# Designing a minibinder for the poly-beta-hydroxybutyrate-responsive repressor

The target is the poly-beta-hydroxybutyrate-responsive repressor from the Terrabacteria group.

Target sequence: MAEKDDKDKKAREEELREKAGKANARPKNWMVPFLLLCLREWNSYGYELMERMTAFGFGAMNPGTLYRVLRQMERDGMVSSRWETSGDGPARRVYSITDVGEAYLRFWADSLEQYRRMTDTFFRLYTGRSPEREEE

Starting binder sequence: MSKKSKKEKRKEELKGKYNEMQKEFIKLADEYLADDEGDDEEILSFIYNQEQLFHEFSDAEEKNDLDKMEELLEKMAANYEKIKKKIKRKR

Modelled complex:
Amino acid sequence: MAEKDDKDKKAREEELREKAGKANARPKNWMVPFLLLCLREWNSYGYELMERMTAFGFGAMNPGTLYRVLRQMERDGMVSSRWETSGDGPARRVYSITDVGEAYLRFWADSLEQYRRMTDTFFRLYTGRSPEREEE
Amino acid sequence: MSKKSKKEKRKEELKGKYNEMQKEFIKLADEYLADDEGDDEEILSFIYNQEQLFHEFSDAEEKNDLDKMEELLEKMAANYEKIKKKIKRKR
Repeated sequence: MAEKDDKDKKAREEELREKAGKANARPKNWMVPFLLLCLREWNSYGYELMERMTAFGFGAMNPGTLYRVLRQMERDGMVSSRWETSGDGPARRVYSITDVGEAYLRFWADSLEQYRRMTDTFFRLYTGRSPEREEE
Repeated sequence: MSKKSKKEKRKEELKGKYNEMQKEFIKLADEYLADDEGDDEEILSFIYNQEQLFHEFSDAEEKNDLDKMEELLEKMAANYEKIKKKIKRKR
């Protein structure tokens, strides 16, 4: 019973991990995990996301491109959105991360950590240093 | 009935137009965004621009800058018409 439940969780996790791997193939797909990270830390409006993505080094981007990525993330179940019309402020579209989005972000972070380790190894070899033994 | 200043009447008129613009825009945007094929980056960029204009209007209202409020409403109307025209081309 616990072993079957663990198998079901692993099957779902493998599906999300595969999707995260596809996201690493293009610069546009790199926006997804950073957008999820922003939304995990701060429920945000589109203009705030534009500012943060620019600060992360994605450069000047077309707002239409950002919104198209967010719409795809919503279709994939990673985020949800609504108009915020209550209160004194102007009508704004608010984006929030979902449980699916948090799972995707977690698996992408694991992949990115492996990429970081590969990069470390590359530069050690590139500088001519000897490979290290396992750190102990 | 109490007298209202000319400036107070103008501000109420501008705010009323703004509220109607927001209602009309949200309806149009929701109809577009509900369509799975609503992926046109130019239309989405116009939607983003409209949200920025709403924010700027709110800022101008806090500063009681009625000329700026009126200028922003004109930009909102122009942008709204661009969105409507672009959406019609899909039909």

All structures and binding outcomes here are computed predictions, and none has been measured in an experiment.

## The helices facing target Y67 and R71

The first mutant is E51D, and its predicted change in binding is a large decrease from the starting design. In that design, E51 on the binder's second helix hydrogen-bonds to target Y67 and to the backbone of target R93, and lies against target W83. Aspartate keeps the charge but is one carbon shorter, so it may be unable to reach these partners. The mutant cannot be placed reliably on the target, which leaves this an inference. The starting design remains the template, meaning the best design so far, on which each new mutant is built and against which it is judged.

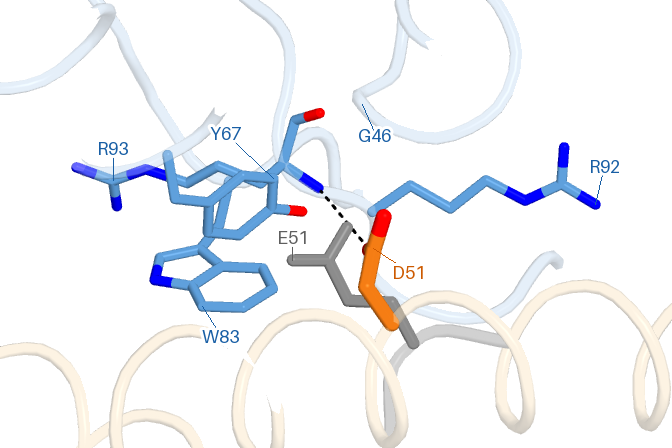
Binder mutation E51D near target Y67, W83 and R93, with the old side chain in gray, the new one in orange and target residues in blue. Here and below, any dashes link polar atoms that lie close in one sampled model; some don't hold up in repeat predictions, and the text doesn't count them.

L33Y, compared with the template, is predicted to enhance affinity greatly. On the binder's first helix, both leucine and tyrosine pack against target R71 and R93 and make a backbone hydrogen bond to R71. Nearby, binder E51 gains packing against target Y67 and gives up its bond to the R93 backbone. These modest shifts do not fully explain the gain, although a broad aromatic ring may cover the flat, charged ends of arginines better than leucine does. L33Y joins the template.

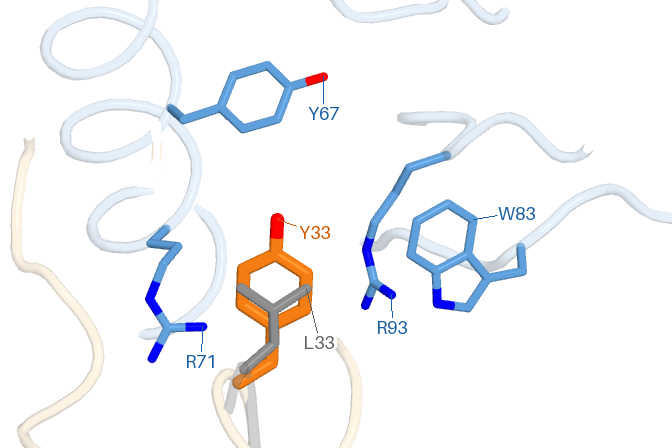
Binder mutation L33Y with target Y67, R71, W83 and R93.

## The connecting loop and the second helix

When D36P+F54A is introduced, the modelled complex is weaker. In the loop between the binder's helices, proline preserves the backbone hydrogen bond from position 36 to target R75. On the second helix, F54 grazes target P90 and A91, whereas alanine only brushes P90. Binder H55 gains packing on target Y47, but binder Q22 loses its hydrogen bond to the target A91 backbone. This mutant alone cannot tell us which mutation is responsible, and neither is kept.

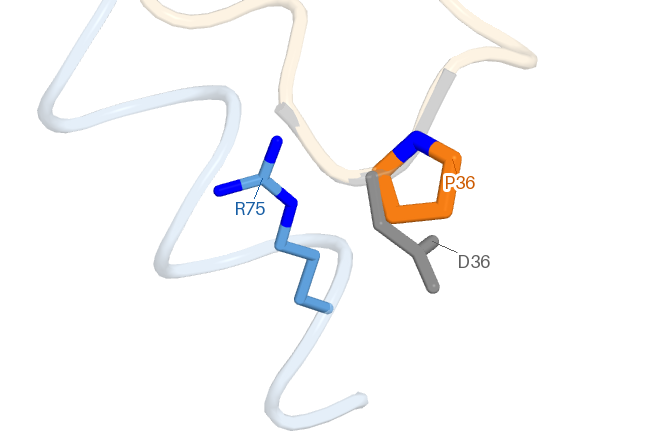
Binder mutation D36P beside target R75.

With G38E+D39E, the binder is predicted to grip the target about as well as the template does. Binder G38 makes a backbone hydrogen bond to target R71; E38 instead packs and forms a salt bridge with target R68. Binder D39 pairs with target R68 and R75, while E39 pairs with R71 and R75. Binder D35 and L44 also lose contact with R71. The acidic loop seems to trade partners among the arginines for no net gain, and the template stays.

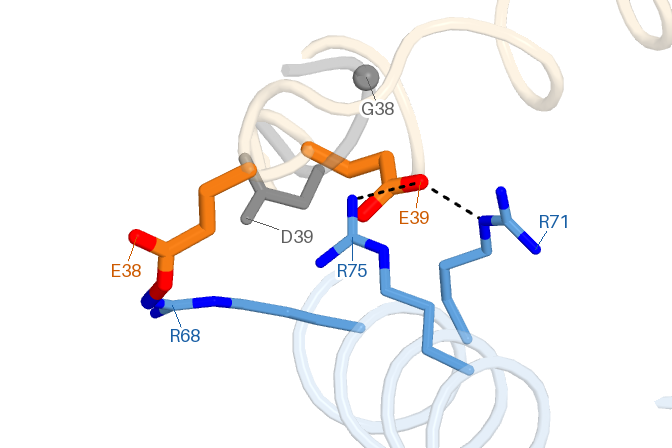
Binder mutations G38E+D39E with target R68, R71 and R75.

Predicted affinity after F54A alone stands below that of the template. Again, alanine loses the light contact with target A91, and binder Q22 loses its bond to that residue's backbone. Binder Y18 gains contact with target P90, and binder H55 with target Y47, without making up the difference. The phenylalanine may help hold this target loop in position. F54 stays, and since its removal suffices for a loss, the earlier double mutant says little against D36P.

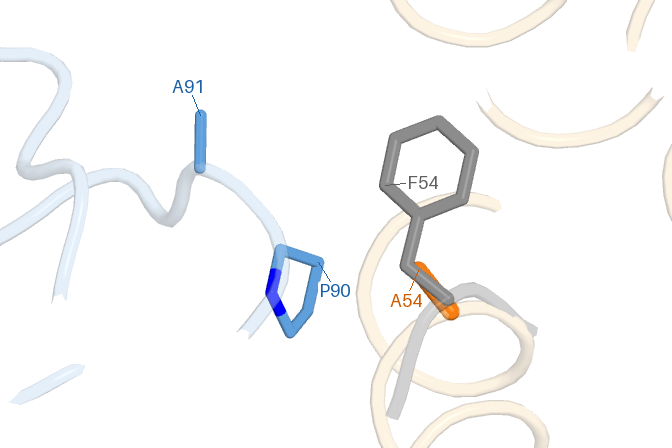
Binder mutation F54A beside target P90 and A91.

For S45L, the prediction is essentially no change in binding. Binder S45, on the second helix, hydrogen-bonds to target N62 and to the backbone of target G64. Leucine can do neither, but packs against target P63. Nonpolar contact may offset the lost bonds, or those bonds may be worth little. The template keeps serine.

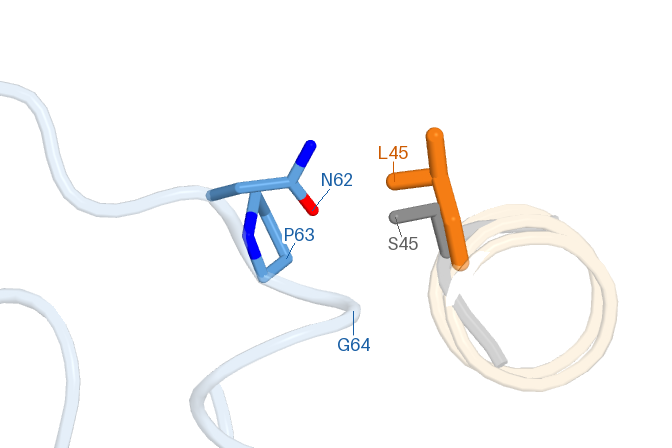
Binder mutation S45L with target N62, P63 and G64.

D39E on its own is expected to preserve affinity for the target. Binder D39 forms salt bridges with target R68 and R75, plus a backbone hydrogen bond to R68. The longer glutamate packs against both arginines but keeps only the bridge to R75. Flexible side chains meeting at a loop can plausibly absorb a change in length. The mutation is not carried forward.

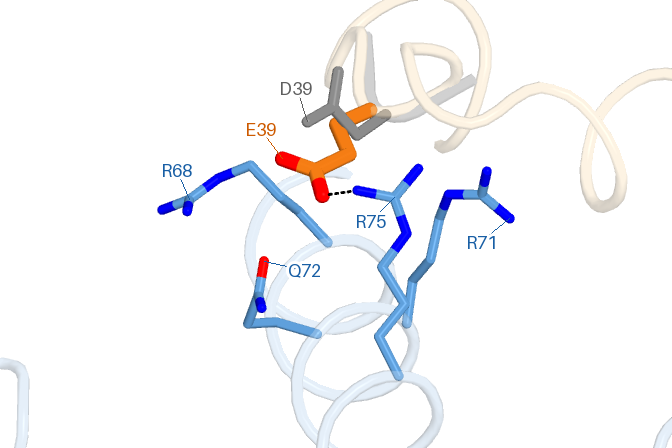
Binder mutation D39E with target R68, R71, Q72 and R75.

## Around target Y67, R71 and the P90 loop

When Y32W+E51M is introduced, the predicted complex is much weaker. Binder position 32, on the first helix, only skims target R71 with either ring. Binder M51 packs against target Y67 and W83 as glutamate does, but loses the hydrogen bond to Y67. Binder L44 also loses its packing on R71. The missing polar bond is a reasonable suspect, given the E51D result, but the bulkier W32 could contribute too. Both mutations are dropped.

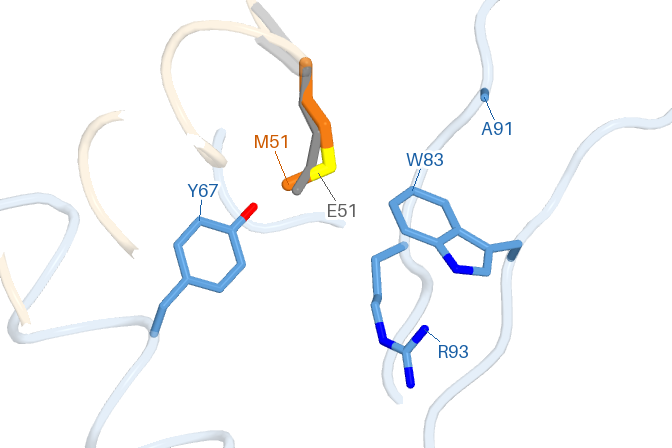
Binder mutation E51M with target Y67, W83, A91 and R93.

With F54R, the modelled binder grips the target far worse. Where phenylalanine makes only light contact, arginine hydrogen-bonds to the backbone of target P90 and A91 and packs against P90 and R92. This brings its positive charge close to that of target R92. Binder Y18, N19 and Q22 gain packing on P90, but Q22 loses its bond to A91, and binder F25 and E51 lose contact with target W83. Repulsion and a disturbed fit probably outweigh the new bonds, a reminder that added contacts need not help. F54 is retained.

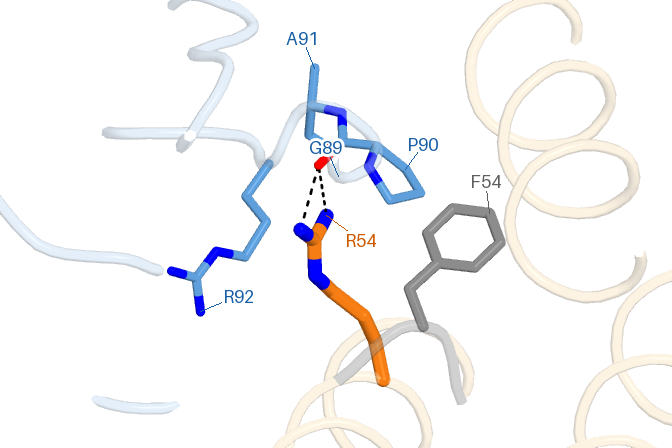
Binder mutation F54R with target G89, P90, A91 and R92.

Computed affinity after L44E falls far below the template's. Binder L44, on the second helix, nestles against target Y67, R68 and R71. Glutamate packs against target G64, Y67 and R68 and forms a salt bridge with R71. Binder Y32, I47 and E51 gain contacts, while binder D39 loses its backbone bond to R68. The likely cost is burying a charge, which means stripping away its water, at a site suited to a nonpolar side chain. Leucine stays.

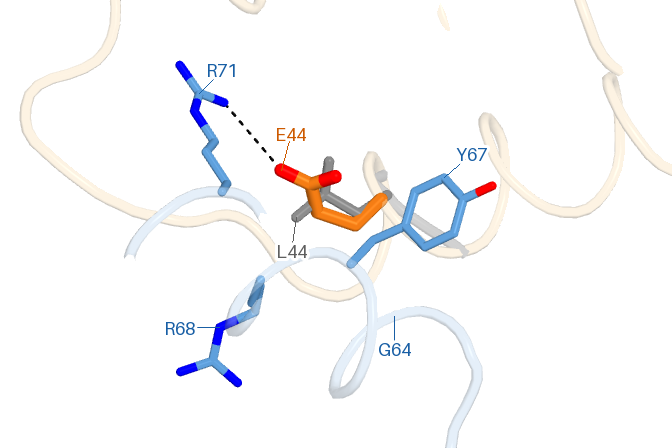
Binder mutation L44E with target G64, Y67, R68 and R71.

The predicted change in binding for D39E+Q52M is negligible. Binder E39 again packs against target R68 and R75 and keeps only the R75 salt bridge, this time adding a hydrogen bond to target Q72. On the binder's second helix, methionine at 52 rests against target Y47, which glutamine only grazes. The closer contact brings no evident benefit in this combination, and the template is unchanged.

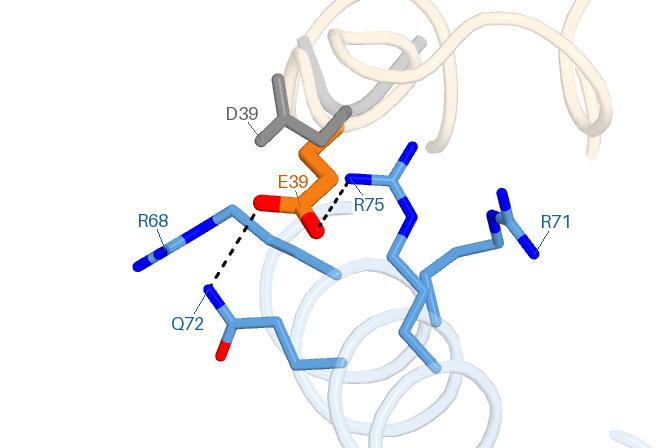
Binder mutation D39E with target R68, R71, Q72 and R75.

E51W is predicted to reduce affinity sharply relative to the template. Binder E51 hydrogen-bonds to target Y67 and packs against Y67 and W83. With tryptophan there is no dependable bound structure to inspect, though a large, rigid ring may simply not fit. Shorter, nonpolar and bulkier replacements have now all appeared in much poorer mutants, suggesting that both the reach and the polar tip of glutamate matter. E51 stays.

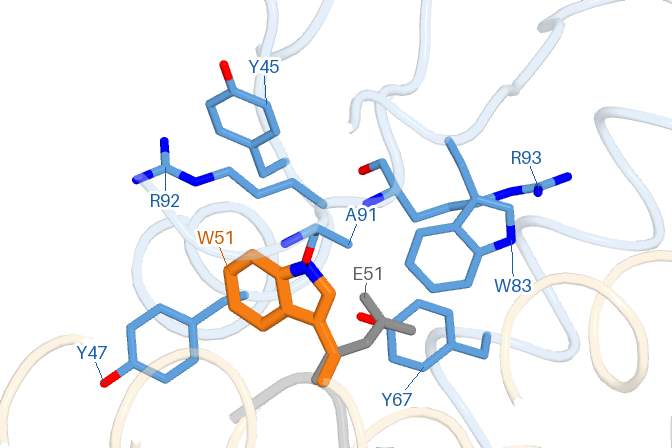
Binder mutation E51W with nearby target residues including Y67, W83, R92 and R93.

When S5T+H55E is introduced, the modelled complex is tighter. Binder position 5, early in the first helix, has no stable target contact with either side chain. On the second helix, H55 lightly touches target P90 and R92, whereas E55 packs against P90 and forms a salt bridge with R92. This charge pairing is the likelier source of the gain, although neither mutation is tested alone. Both enter the template.

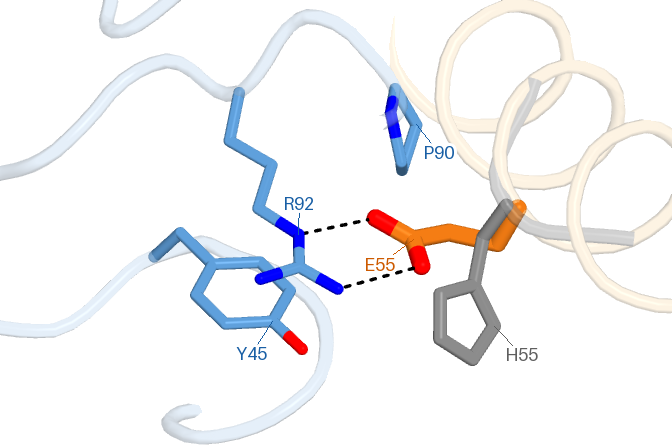
Binder mutation H55E with target Y45, P90 and R92.

## The first helix and the turn into the second

With D30M, the binder is expected to grip the target less well. Binder D30 hydrogen-bonds to target W83 and forms a salt bridge with target R93. Methionine packs against W83 but can replace neither polar interaction. An acid seems better matched to a spot where a tryptophan NH and an arginine both offer hydrogen bonds, and D30 is kept.

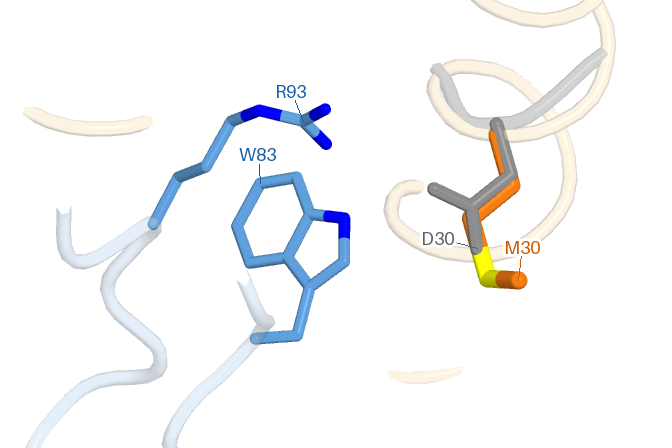
Binder mutation D30M with target W83 and R93.

Predicted affinity after F25V+Y33F is lower than the template's. Binder F25 packs against target W83, and the smaller valine makes no stable contact. Binder F33 keeps tyrosine's packing on target R71 and R93 and its backbone bond to R71, while binder E51 regains its bond to the R93 backbone. Lost packing on W83 is the more visible explanation, but a role for the tyrosine hydroxyl cannot be excluded. Neither mutation is adopted.

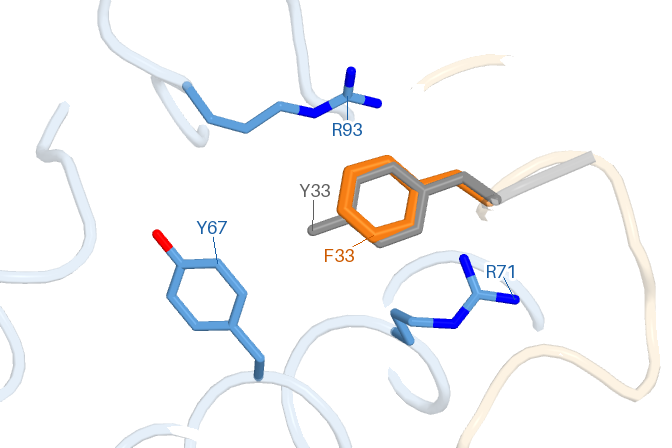
Binder mutation Y33F with target Y67, R71 and R93.

For Y18F, computed binding shows little change. Binder Y18 brushes target G89 and P90, and phenylalanine brushes only P90. Binder K15 loses its hydrogen bond to the target D88 backbone, and binder Q22 its packing on target A91. These contacts, like the hydroxyl, appear to contribute little. The template retains Y18.

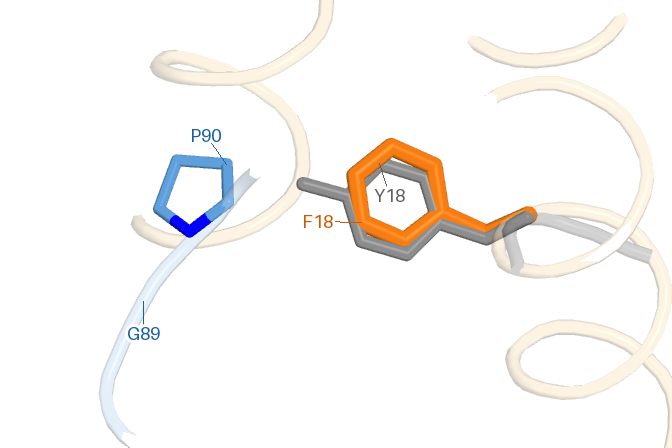
Binder mutation Y18F beside target G89 and P90.

D39E+S45G is predicted to leave affinity about where the template has it. Binder E39 keeps the salt bridge to target R75 and replaces the one to R68 with packing. Binder G45 loses serine's hydrogen bond to the target G64 backbone and makes only faint contact there. Together with S45L, this suggests that the serine's bond is dispensable. The template stays as it is.

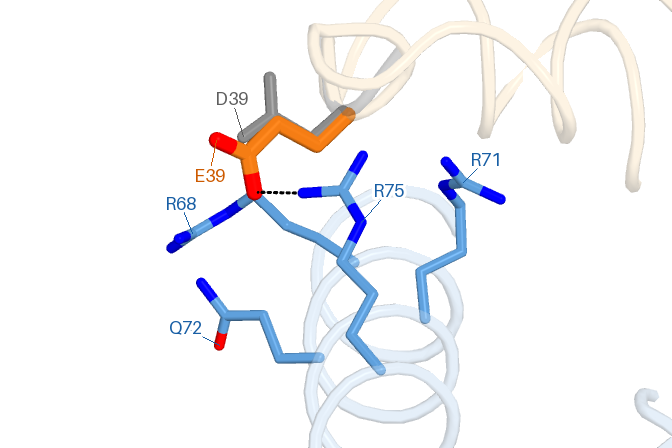
Binder mutation D39E with target R68, R71, Q72 and R75.

## The whole interface

The best design overall carries S5T+L33Y+H55E. It is predicted to bind far better than the starting design, and its interface is modelled with confidence.

Final binder sequence: MSKKTKKEKRKEELKGKYNEMQKEFIKLADEYYADDEGDDEEILSFIYNQEQLFEEFSDAEEKNDLDKMEELLEKMAANYEKIKKKIKRKR

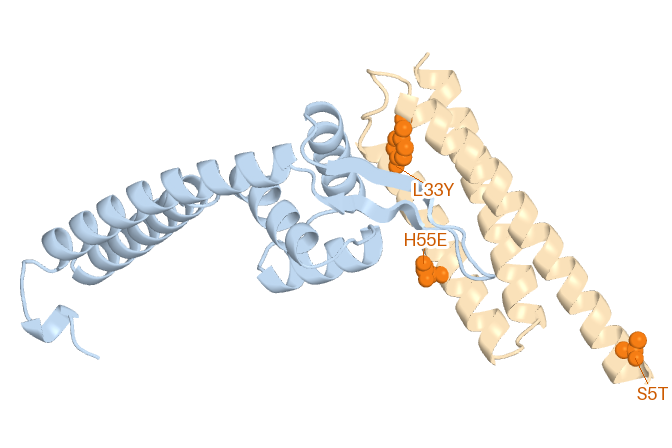
The whole final complex, with the target in pale blue, the binder in pale orange and the side chains that differ from the start as orange spheres.

The predictions favor a binder that covers the target's aromatic side chains and arginines with well-fitted packing and adds acids at specific sites. At the center, they favor binder E51 reaching target Y67 and W83, a nonpolar L44 against target Y67, R68 and R71, and Y33 lying on target R71 and R93. Target W83 appears best served by an aromatic neighbor at binder 25 and an acid at binder 30, which also pairs with target R93. At the target's P90 loop, the favored arrangement is binder F54 beside an acid at 55, probably for its salt bridge to target R92. Binder Y48 and E41 also make broad contact, around target Y67 and R68 respectively, but their importance is untested.

The models tolerate the substitutions tried at binder 18, 38, 39, 45 and 52 without rewarding them. They disfavor replacing E51, putting a charge at 44, removing the acid at 30, shrinking F54, or placing a positive charge at 54 next to target R92.